User: The target is an Entamoeba protein, Activator of Hsp90 ATPase homologue 1/2-like C-terminal domain-containing protein, possibly just one domain of it: MAQIEITSHFMVPPRIIYQCLNDPERLTALMQSPVQYKAEIGAKFVLFGGAVSGEIIDLKVNEKIVYKWRFNSWPEGKYSHVEITLTEGEDGDDETDLTLIQSDIEQKDIMRTENGWKMIYFERMKKMFGY

The starting design is a 64-residue minibinder: MTRREILKIQIKETLEQIAEVNKQQDEEREGASGAEKKRIDEKYKPLHDDLFDKLLFLINQLNQ

Co-folded model of the target and the binder:
């Protein structure tokens, strides 16, 4: 089983990042695909036409999001753990440092998982914010 | 059609293919034993991987 860590810096406050990830309409625009997602602890989600699914394990508004997360191609009952942490940037509360830690990833899917986060989520968020 | 419009159509088609493969796999799993379900899932995994990689490629092209 594998782990990844991704960090990213954004020129918007943590609440904007949190909303982008947790508001279904903003998440749909981010992913360019319909989502089944509700920002509620215990809620299950389905993304990318069913290729990705999971459950929200914890939410701390504007600070933290925790998922059980899987590709639907993984063995039945196999999940990874995702923890996303948002902190104010060193240069002010209008910036965000995001850290993503995902553990228990199937070894052969490490690059696919990391590329998905970087390309679909983080790079797209930066383009949507205009910088 | 523009490049962006073409990419959005290809993304929609890929998402439909993902959903269809999931449906086919679920139908094949119906009534199967645990061992048979594992074999079925292993058979479908390369197709799921290929479809998701295609989706990533198309979305990345949209970001260009």
């Amino acid at each position: 089983m594998a782990q990844i860590e991704i960090t990213s810096h954004f020129m918007v406050p943590p609440r904007i990042i949190y909303q982008c990830l947790n508001d279904p309409e903003r998440l749909t625009a981010l992913m360019q695909s319909p989502v089944q997602y509700k920002a509620e602890i215990g809620a299950k989600f389905v993304l990318f036409g069913g290729a990705v699914s999971g459950e929200i394990i914890d939410l701390k508004v504007n600070e933290k999001i925790v998922y059980k997360w899987r590709f639907n191609s993984w063995p039945e009952g196999k999940y990874s753990h995702v923890e996303i942490t948002l902190t104010e940037g060193e240069d002010g509360d209008d910036e965000t440092d995001l850290t993503l830690i995902q553990s228990d990833i199937e070894q052969k899917d490490i690059m696919r998982t990391e590329n998905g986060w970087k390309m679909i989520y983080f790079e797209r968020m930066k383009k949507m914010f205009g910088y | 059609m523009t490049r962006r419009e073409i990419l959005k159509i290809q993304i929609k088609e890929t998402l439909e293919q993902i959903a269809e493969v999931n449906k086919q796999q679920d139908e094949e799993r119906e009534g199967a034993s645990g061992a048979e379900k594992k074999r079925i899932d292993e058979k479908y995994k390369p197709l799921h991987d290929d479809l998701f990689d295609k989706l990533l490629f198309l979305i990345n092209q949209l970001n260009q």

What does the site look like?

Advisor: The structures and outcomes here all come from computation, not measurement. The target offers a nonpolar patch made of F48, A51, F71, M119 and I120, bordered by charged residues including E76, K108, D109, R112 and R124. The binder's first helix lies near target residues 48 to 51, and its second reaches along the target helix bearing R112.

User: Does F52M with I59V improve or worsen binding?

Advisor: It worsens predicted binding. Both replacements are in the binder's second helix. F52 rests against target F48, A51, F71 and R112, whereas methionine keeps only F71 and R112. Binder V59 still touches target I120 but trades R124 for M119. This mutant alone cannot apportion the loss, and the start remains the running best.

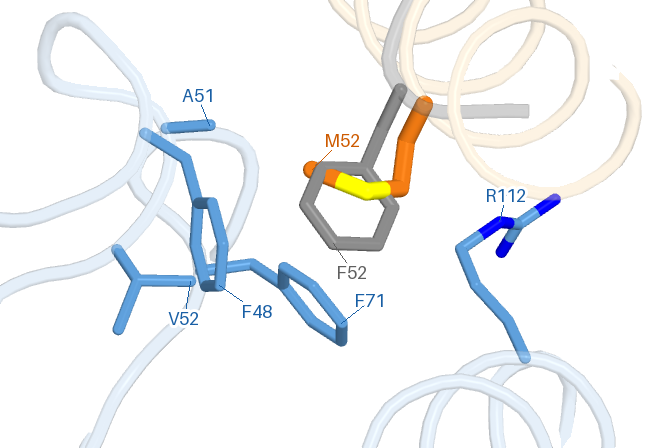
Binder F52M is shown with the old side chain gray, the new one orange, and target F48, A51, F71 and R112 blue. Here and below, any dashes link polar atoms that lie close in one sampled model; a bond that most other predictions lack is treated as absent in the text.

User: Is D53F a favourable change?

Advisor: No, it is predicted to be very unfavourable. Binder D53, in the second helix, forms a salt bridge with target R112, and the mutant has no reliably modelled position on the target. Phenylalanine cannot pair with arginine's charge as aspartate does, which plausibly contributes.

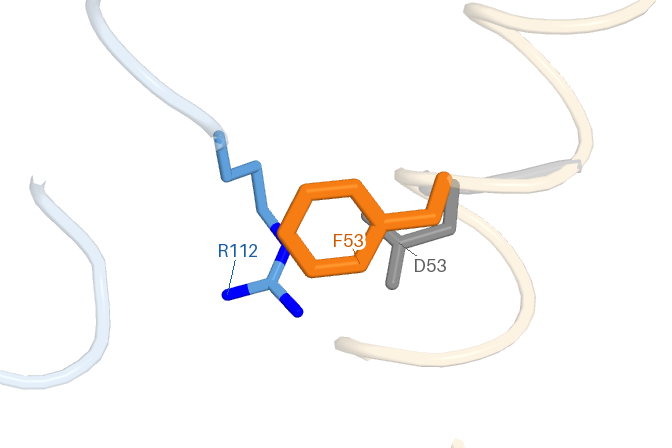
Binder D53F is overlaid on the earlier design's pose beside target R112.

User: Is binding stronger or weaker with F52S and L56F?

Advisor: Weaker, by prediction. Serine at binder position 52 only grazes target A51. One helical turn along, the new F56 reaches target F48 and F71, keeps R112 and I120, and leaves N115. Binder N22 and K45 also lose hydrogen bonds, while H48 and D49 gain them. The relocated ring apparently cannot stand in for the original, though neither replacement is isolated.

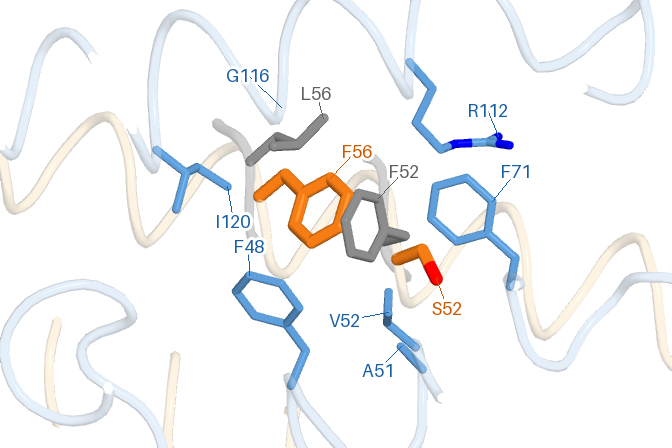
Binder F52S and L56F appear among target F48, A51, F71, R112 and I120.

User: What's the verdict on D53E?

Advisor: Unfavourable, with much weaker binding expected. In place of binder D53's salt bridge to target R112, there is no dependable arrangement to inspect. Glutamate keeps the charge and adds a methylene group, so reach may matter in this design, but the contacts cannot establish that.

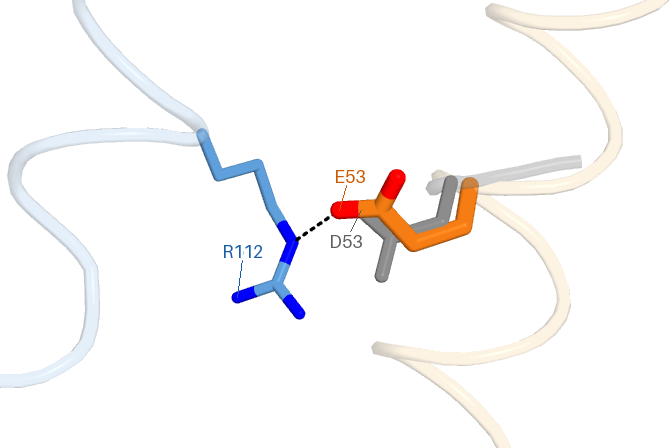
Binder D53E is shown beside target R112.

User: Any binding penalty from H48T?

Advisor: Yes, a large predicted penalty. Binder H48, in the second helix, leans on target loop residue S73, and the mutant cannot be placed with confidence. Threonine is shorter and less suited to helices, so lost reach and a less stable helix are both possible causes.

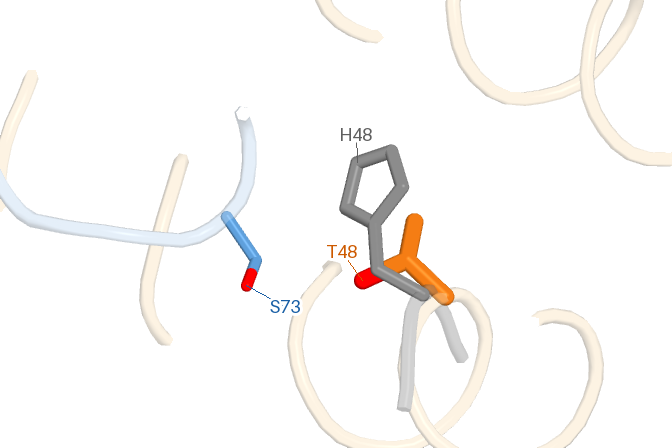
Binder H48T is superimposed on the earlier design's pose near target S73.

User: How does L15W with D53E alter recognition of the target?

Advisor: Predicted recognition worsens sharply. Binder L15, in the first helix, ordinarily sits against target S33 and F48, while D53 pairs with target R112. The mutant yields no trustworthy complex. Since D53E alone already does this, little can be concluded about the tryptophan.

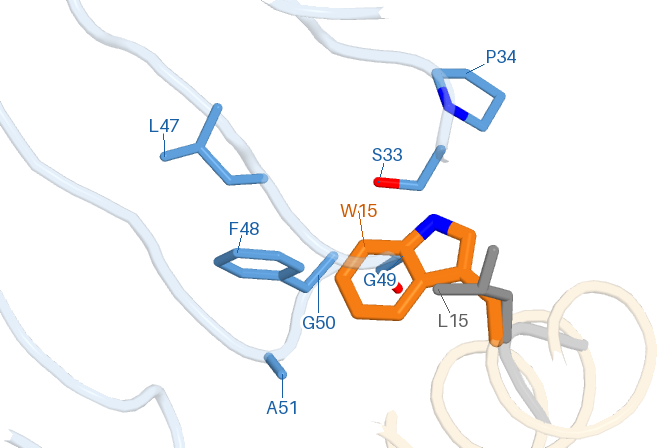
Binder L15W is laid onto the earlier design's pose near target S33, P34, F48 and G49.

User: Does K45A with F52K improve or worsen binding?

Advisor: It greatly worsens computed binding. Alanine removes the second-helix lysine that hydrogen-bonds to target S73 and pairs with D109, while F52K puts a charge where the binder's ring meets a largely nonpolar patch and positive R112. That looks like a poor chemical match, but there is no convincing pose, and the two effects are not separated.

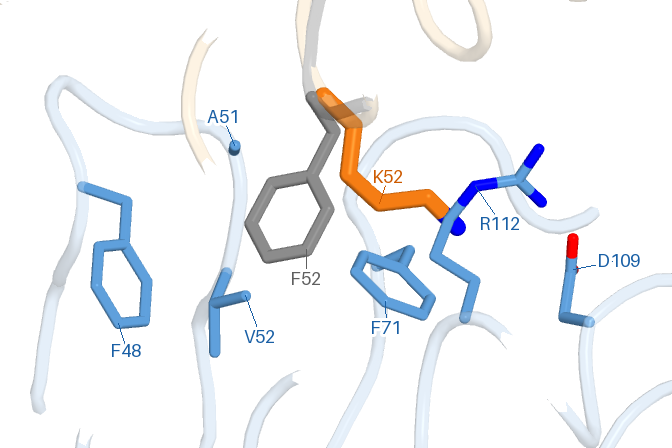
Binder F52K is overlaid on the earlier design's pose among target F48, F71, D109 and R112.

User: Could you say whether R29V is favourable?

Advisor: It is predicted to be neutral. Binder R29, in the first helix, forms a salt bridge with target E76, and valine makes no lasting contact. Binder K37 takes up the pairing with E76, which may compensate. The start is still the running best.

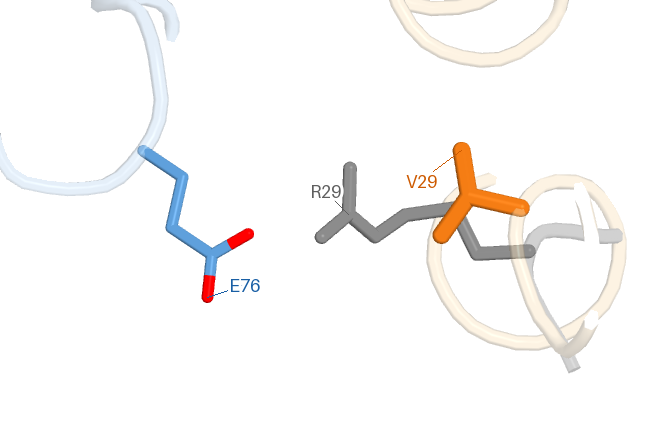
Binder R29V is shown with target E76.

User: Stronger or weaker with I59V alone?

Advisor: Much stronger, as predicted, and this mutant becomes the running best. Binder I59 touches target I120 and R124, while valine, one carbon smaller, keeps only I120. The smaller side chain may let the helix settle more comfortably, though the contacts do not explain so large a gain. The result also points to F52M as the liability in the earlier pair.

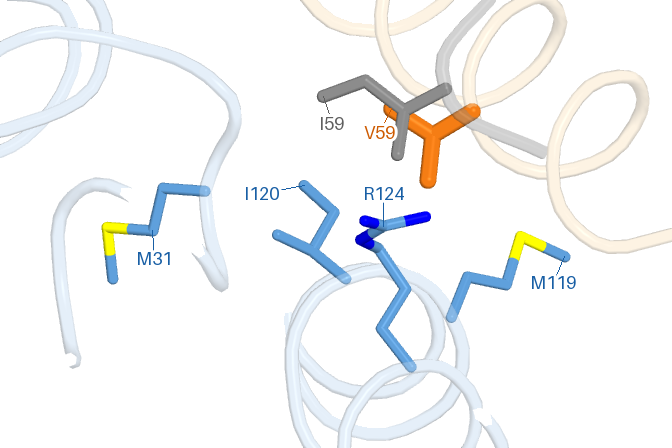
Binder I59V appears among target M31, M119, I120 and R124.

User: With V59 carried forward, what's the verdict on L15Q plus D53E?

Advisor: Neutral, with predicted binding about unchanged, so neither is kept. Binder Q15 stays against target F48, gives up S33 and hydrogen-bonds to the backbone of M31. Binder E53 lies against target R112 and preserves the salt bridge. Glutamate is therefore tolerable here despite its earlier showing, perhaps because of V59, Q15 or both.

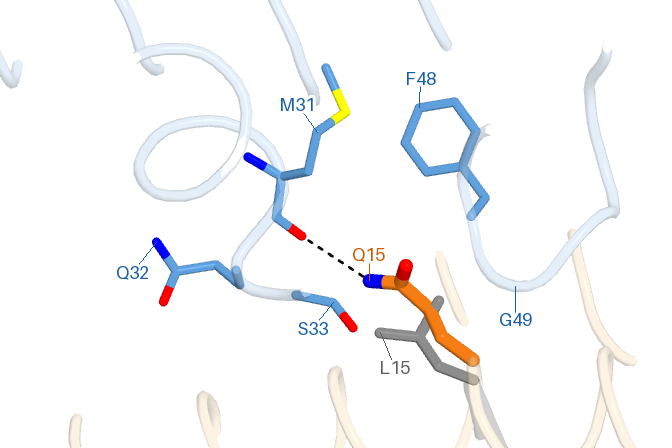
Binder L15Q is shown near target M31, Q32, S33 and F48.

User: Does F52V carry any binding penalty?

Advisor: Yes, a penalty is predicted. Like methionine, valine at binder position 52 keeps target F71 and R112 but loses F48 and A51. Binder N63 also loses a hydrogen bond to target R124. This single replacement suggests that a broad aromatic ring spans the patch in a way that a small nonpolar side chain cannot.

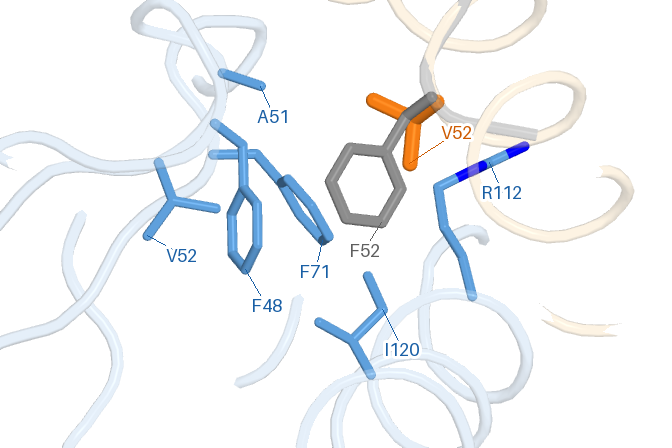
Binder F52V appears among target F48, A51, F71, R112 and I120.

User: How do L15F and I18L together alter recognition?

Advisor: Modelled recognition becomes far worse. On the binder's first helix, F15 adds target P34 and G49 to leucine's contacts with S33 and F48. Binder L18 keeps target A51 but loses G49, and binder F52 loses A51 too. The added bulk may disturb neighbouring packing, although either replacement could be responsible. Touching more residues at one position does not ensure a better fit.

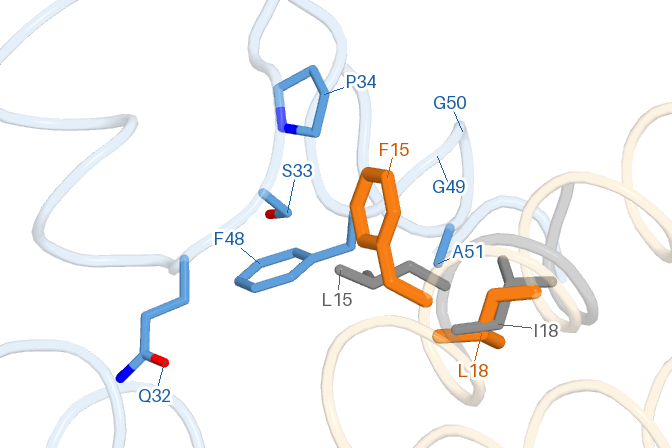
Binder L15F and I18L are shown with target S33, P34, F48, G49 and A51.

User: Can you tell me whether L56W with N60H improves or worsens binding?

Advisor: It worsens expected binding severely. In the running best, binder L56 nestles against target R112, N115, M119 and I120, and binder N60 meets M119 a turn later. No reliable complex emerges for the mutant. Larger side chains might crowd the facing helices, but their separate effects are unknown.

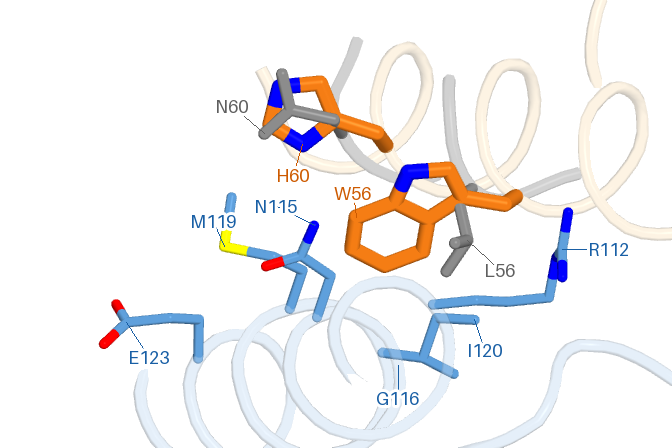
Binder L56W and N60H appear beside target R112, N115, M119, I120 and E123.

User: Is K45A with L62D a favourable change?

Advisor: Yes, it is predicted to be favourable, and both replacements join V59 in the running best. Binder K45 pairs with target D109 but also lies against K108 and near R112, both positive. Alanine rests on target S73 instead, and binder D49 gains a salt bridge to K108 and a hydrogen bond to S73. Near the end of the second helix, L62 contacts target Q32, while aspartate only brushes Q32 and K127.

Less positive charge facing this basic surface may be the benefit, but neither replacement can take sole credit. Since A45 is acceptable here, F52K looks the likelier problem in that earlier pair.

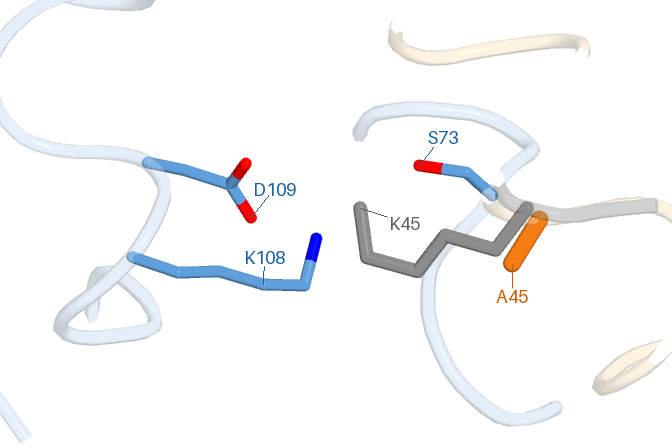
Binder K45A is shown with target S73, K108 and D109.

User: Is the L56V mutant's binding stronger or weaker?

Advisor: Neither; it is computed to be about equal, and leucine stays. Valine keeps target N115, M119 and I120 but no longer reaches R112. Binder F52 gains contact with target G116 and I120, and binder L55 with I120, so neighbours may make up for the smaller side chain.

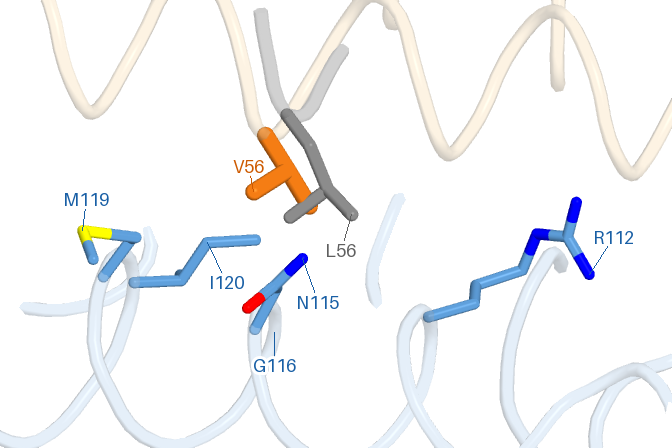
Binder L56V appears beside target R112, N115, G116, M119 and I120.

User: What's the verdict on D41A with L56F?

Advisor: Unfavourable, with weaker predicted binding. D41A removes a second-helix negative charge near target E76 and leaves no persistent contact. Binder F56 keeps target N115 and I120 and adds G116, but loses R112 and M119. Target E76 also switches partners from binder R29 to K37. The ring may fit less well than leucine, though every aromatic tried at position 56 comes with another replacement.

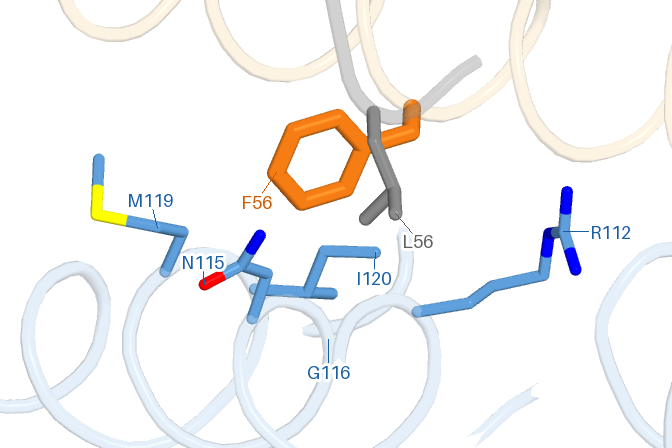
Binder L56F is shown among target R112, N115, G116, M119 and I120.

User: Any binding penalty from A19I?

Advisor: None is predicted, and no bonus either, so alanine stays. Both side chains touch target G49 from the first helix. Binder H48 gains a hydrogen bond to target N72, while binder N22 loses one to the backbone of target G50, and these shifts may roughly cancel.

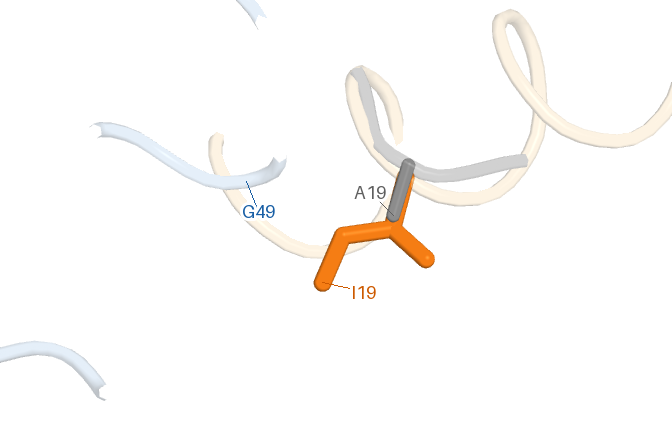
Binder A19I appears next to target G49.

User: How does D62E alter the way the binder recognises the target?

Advisor: Predicted recognition is essentially unchanged, and aspartate stays. Where binder D62 only skims the target, the longer glutamate hydrogen-bonds to Q32 and forms a salt bridge with R124. However, binder A45 loses target S73, and binder N63 loses its hydrogen bond to E123. Those losses, or competition from water, may offset the new pairings.

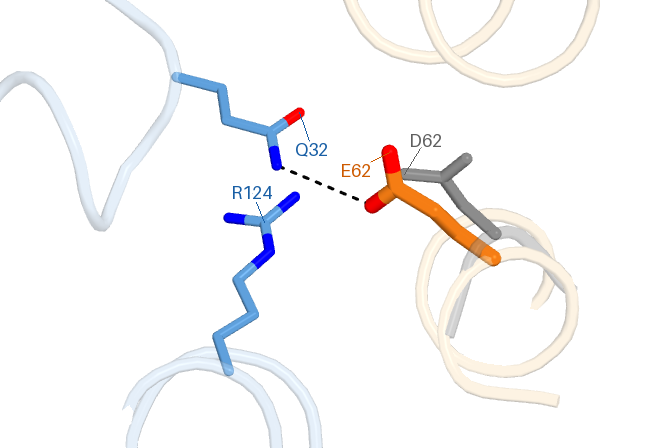
Binder D62E is shown with target Q32 and R124.

User: Which design comes out best overall?

Advisor: The mutant carrying K45A, I59V and L62D, which has a confidently modelled interface and is predicted to be far better than the start: MTRREILKIQIKETLEQIAEVNKQQDEEREGASGAEKKRIDEKYAPLHDDLFDKLLFLVNQDNQ

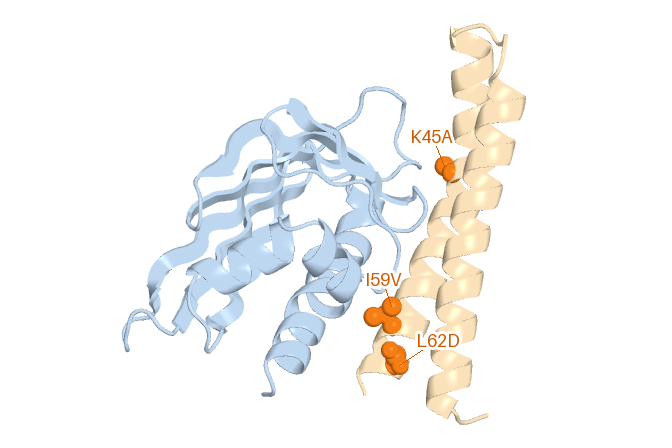
The whole final complex shows the target in pale blue and the binder in pale orange, with the side chains of K45A, I59V and L62D as orange spheres.

User: What does this target want from a binder?

Advisor: The predictions favour a nonpolar face on the binder's second helix, centred on a phenylalanine at 52 that spans target F48, A51, F71 and R112. Beside it, they favour compact aliphatic side chains against target M119 and I120: leucine or valine at 56, and valine over isoleucine at 59. On the first helix, L15, I18 and A19 cover target F48, G49 and A51, while binder N22 hydrogen-bonds to the loop backbone.

Around that core, they favour histidine over threonine at binder position 48, and acidic residues at 49 and 53 facing target K108 and R112, with aspartate the safer choice at 53. Alanine at 45 and aspartate at 62 are favoured as a pair. Binder positions 19, 29 and 62 each tolerate an alternative.

The predictions argue against giving up the ring at 52 or the charge at 53. Less certainly, because those replacements come in pairs, they also argue against bulky aromatics at 15 and 56.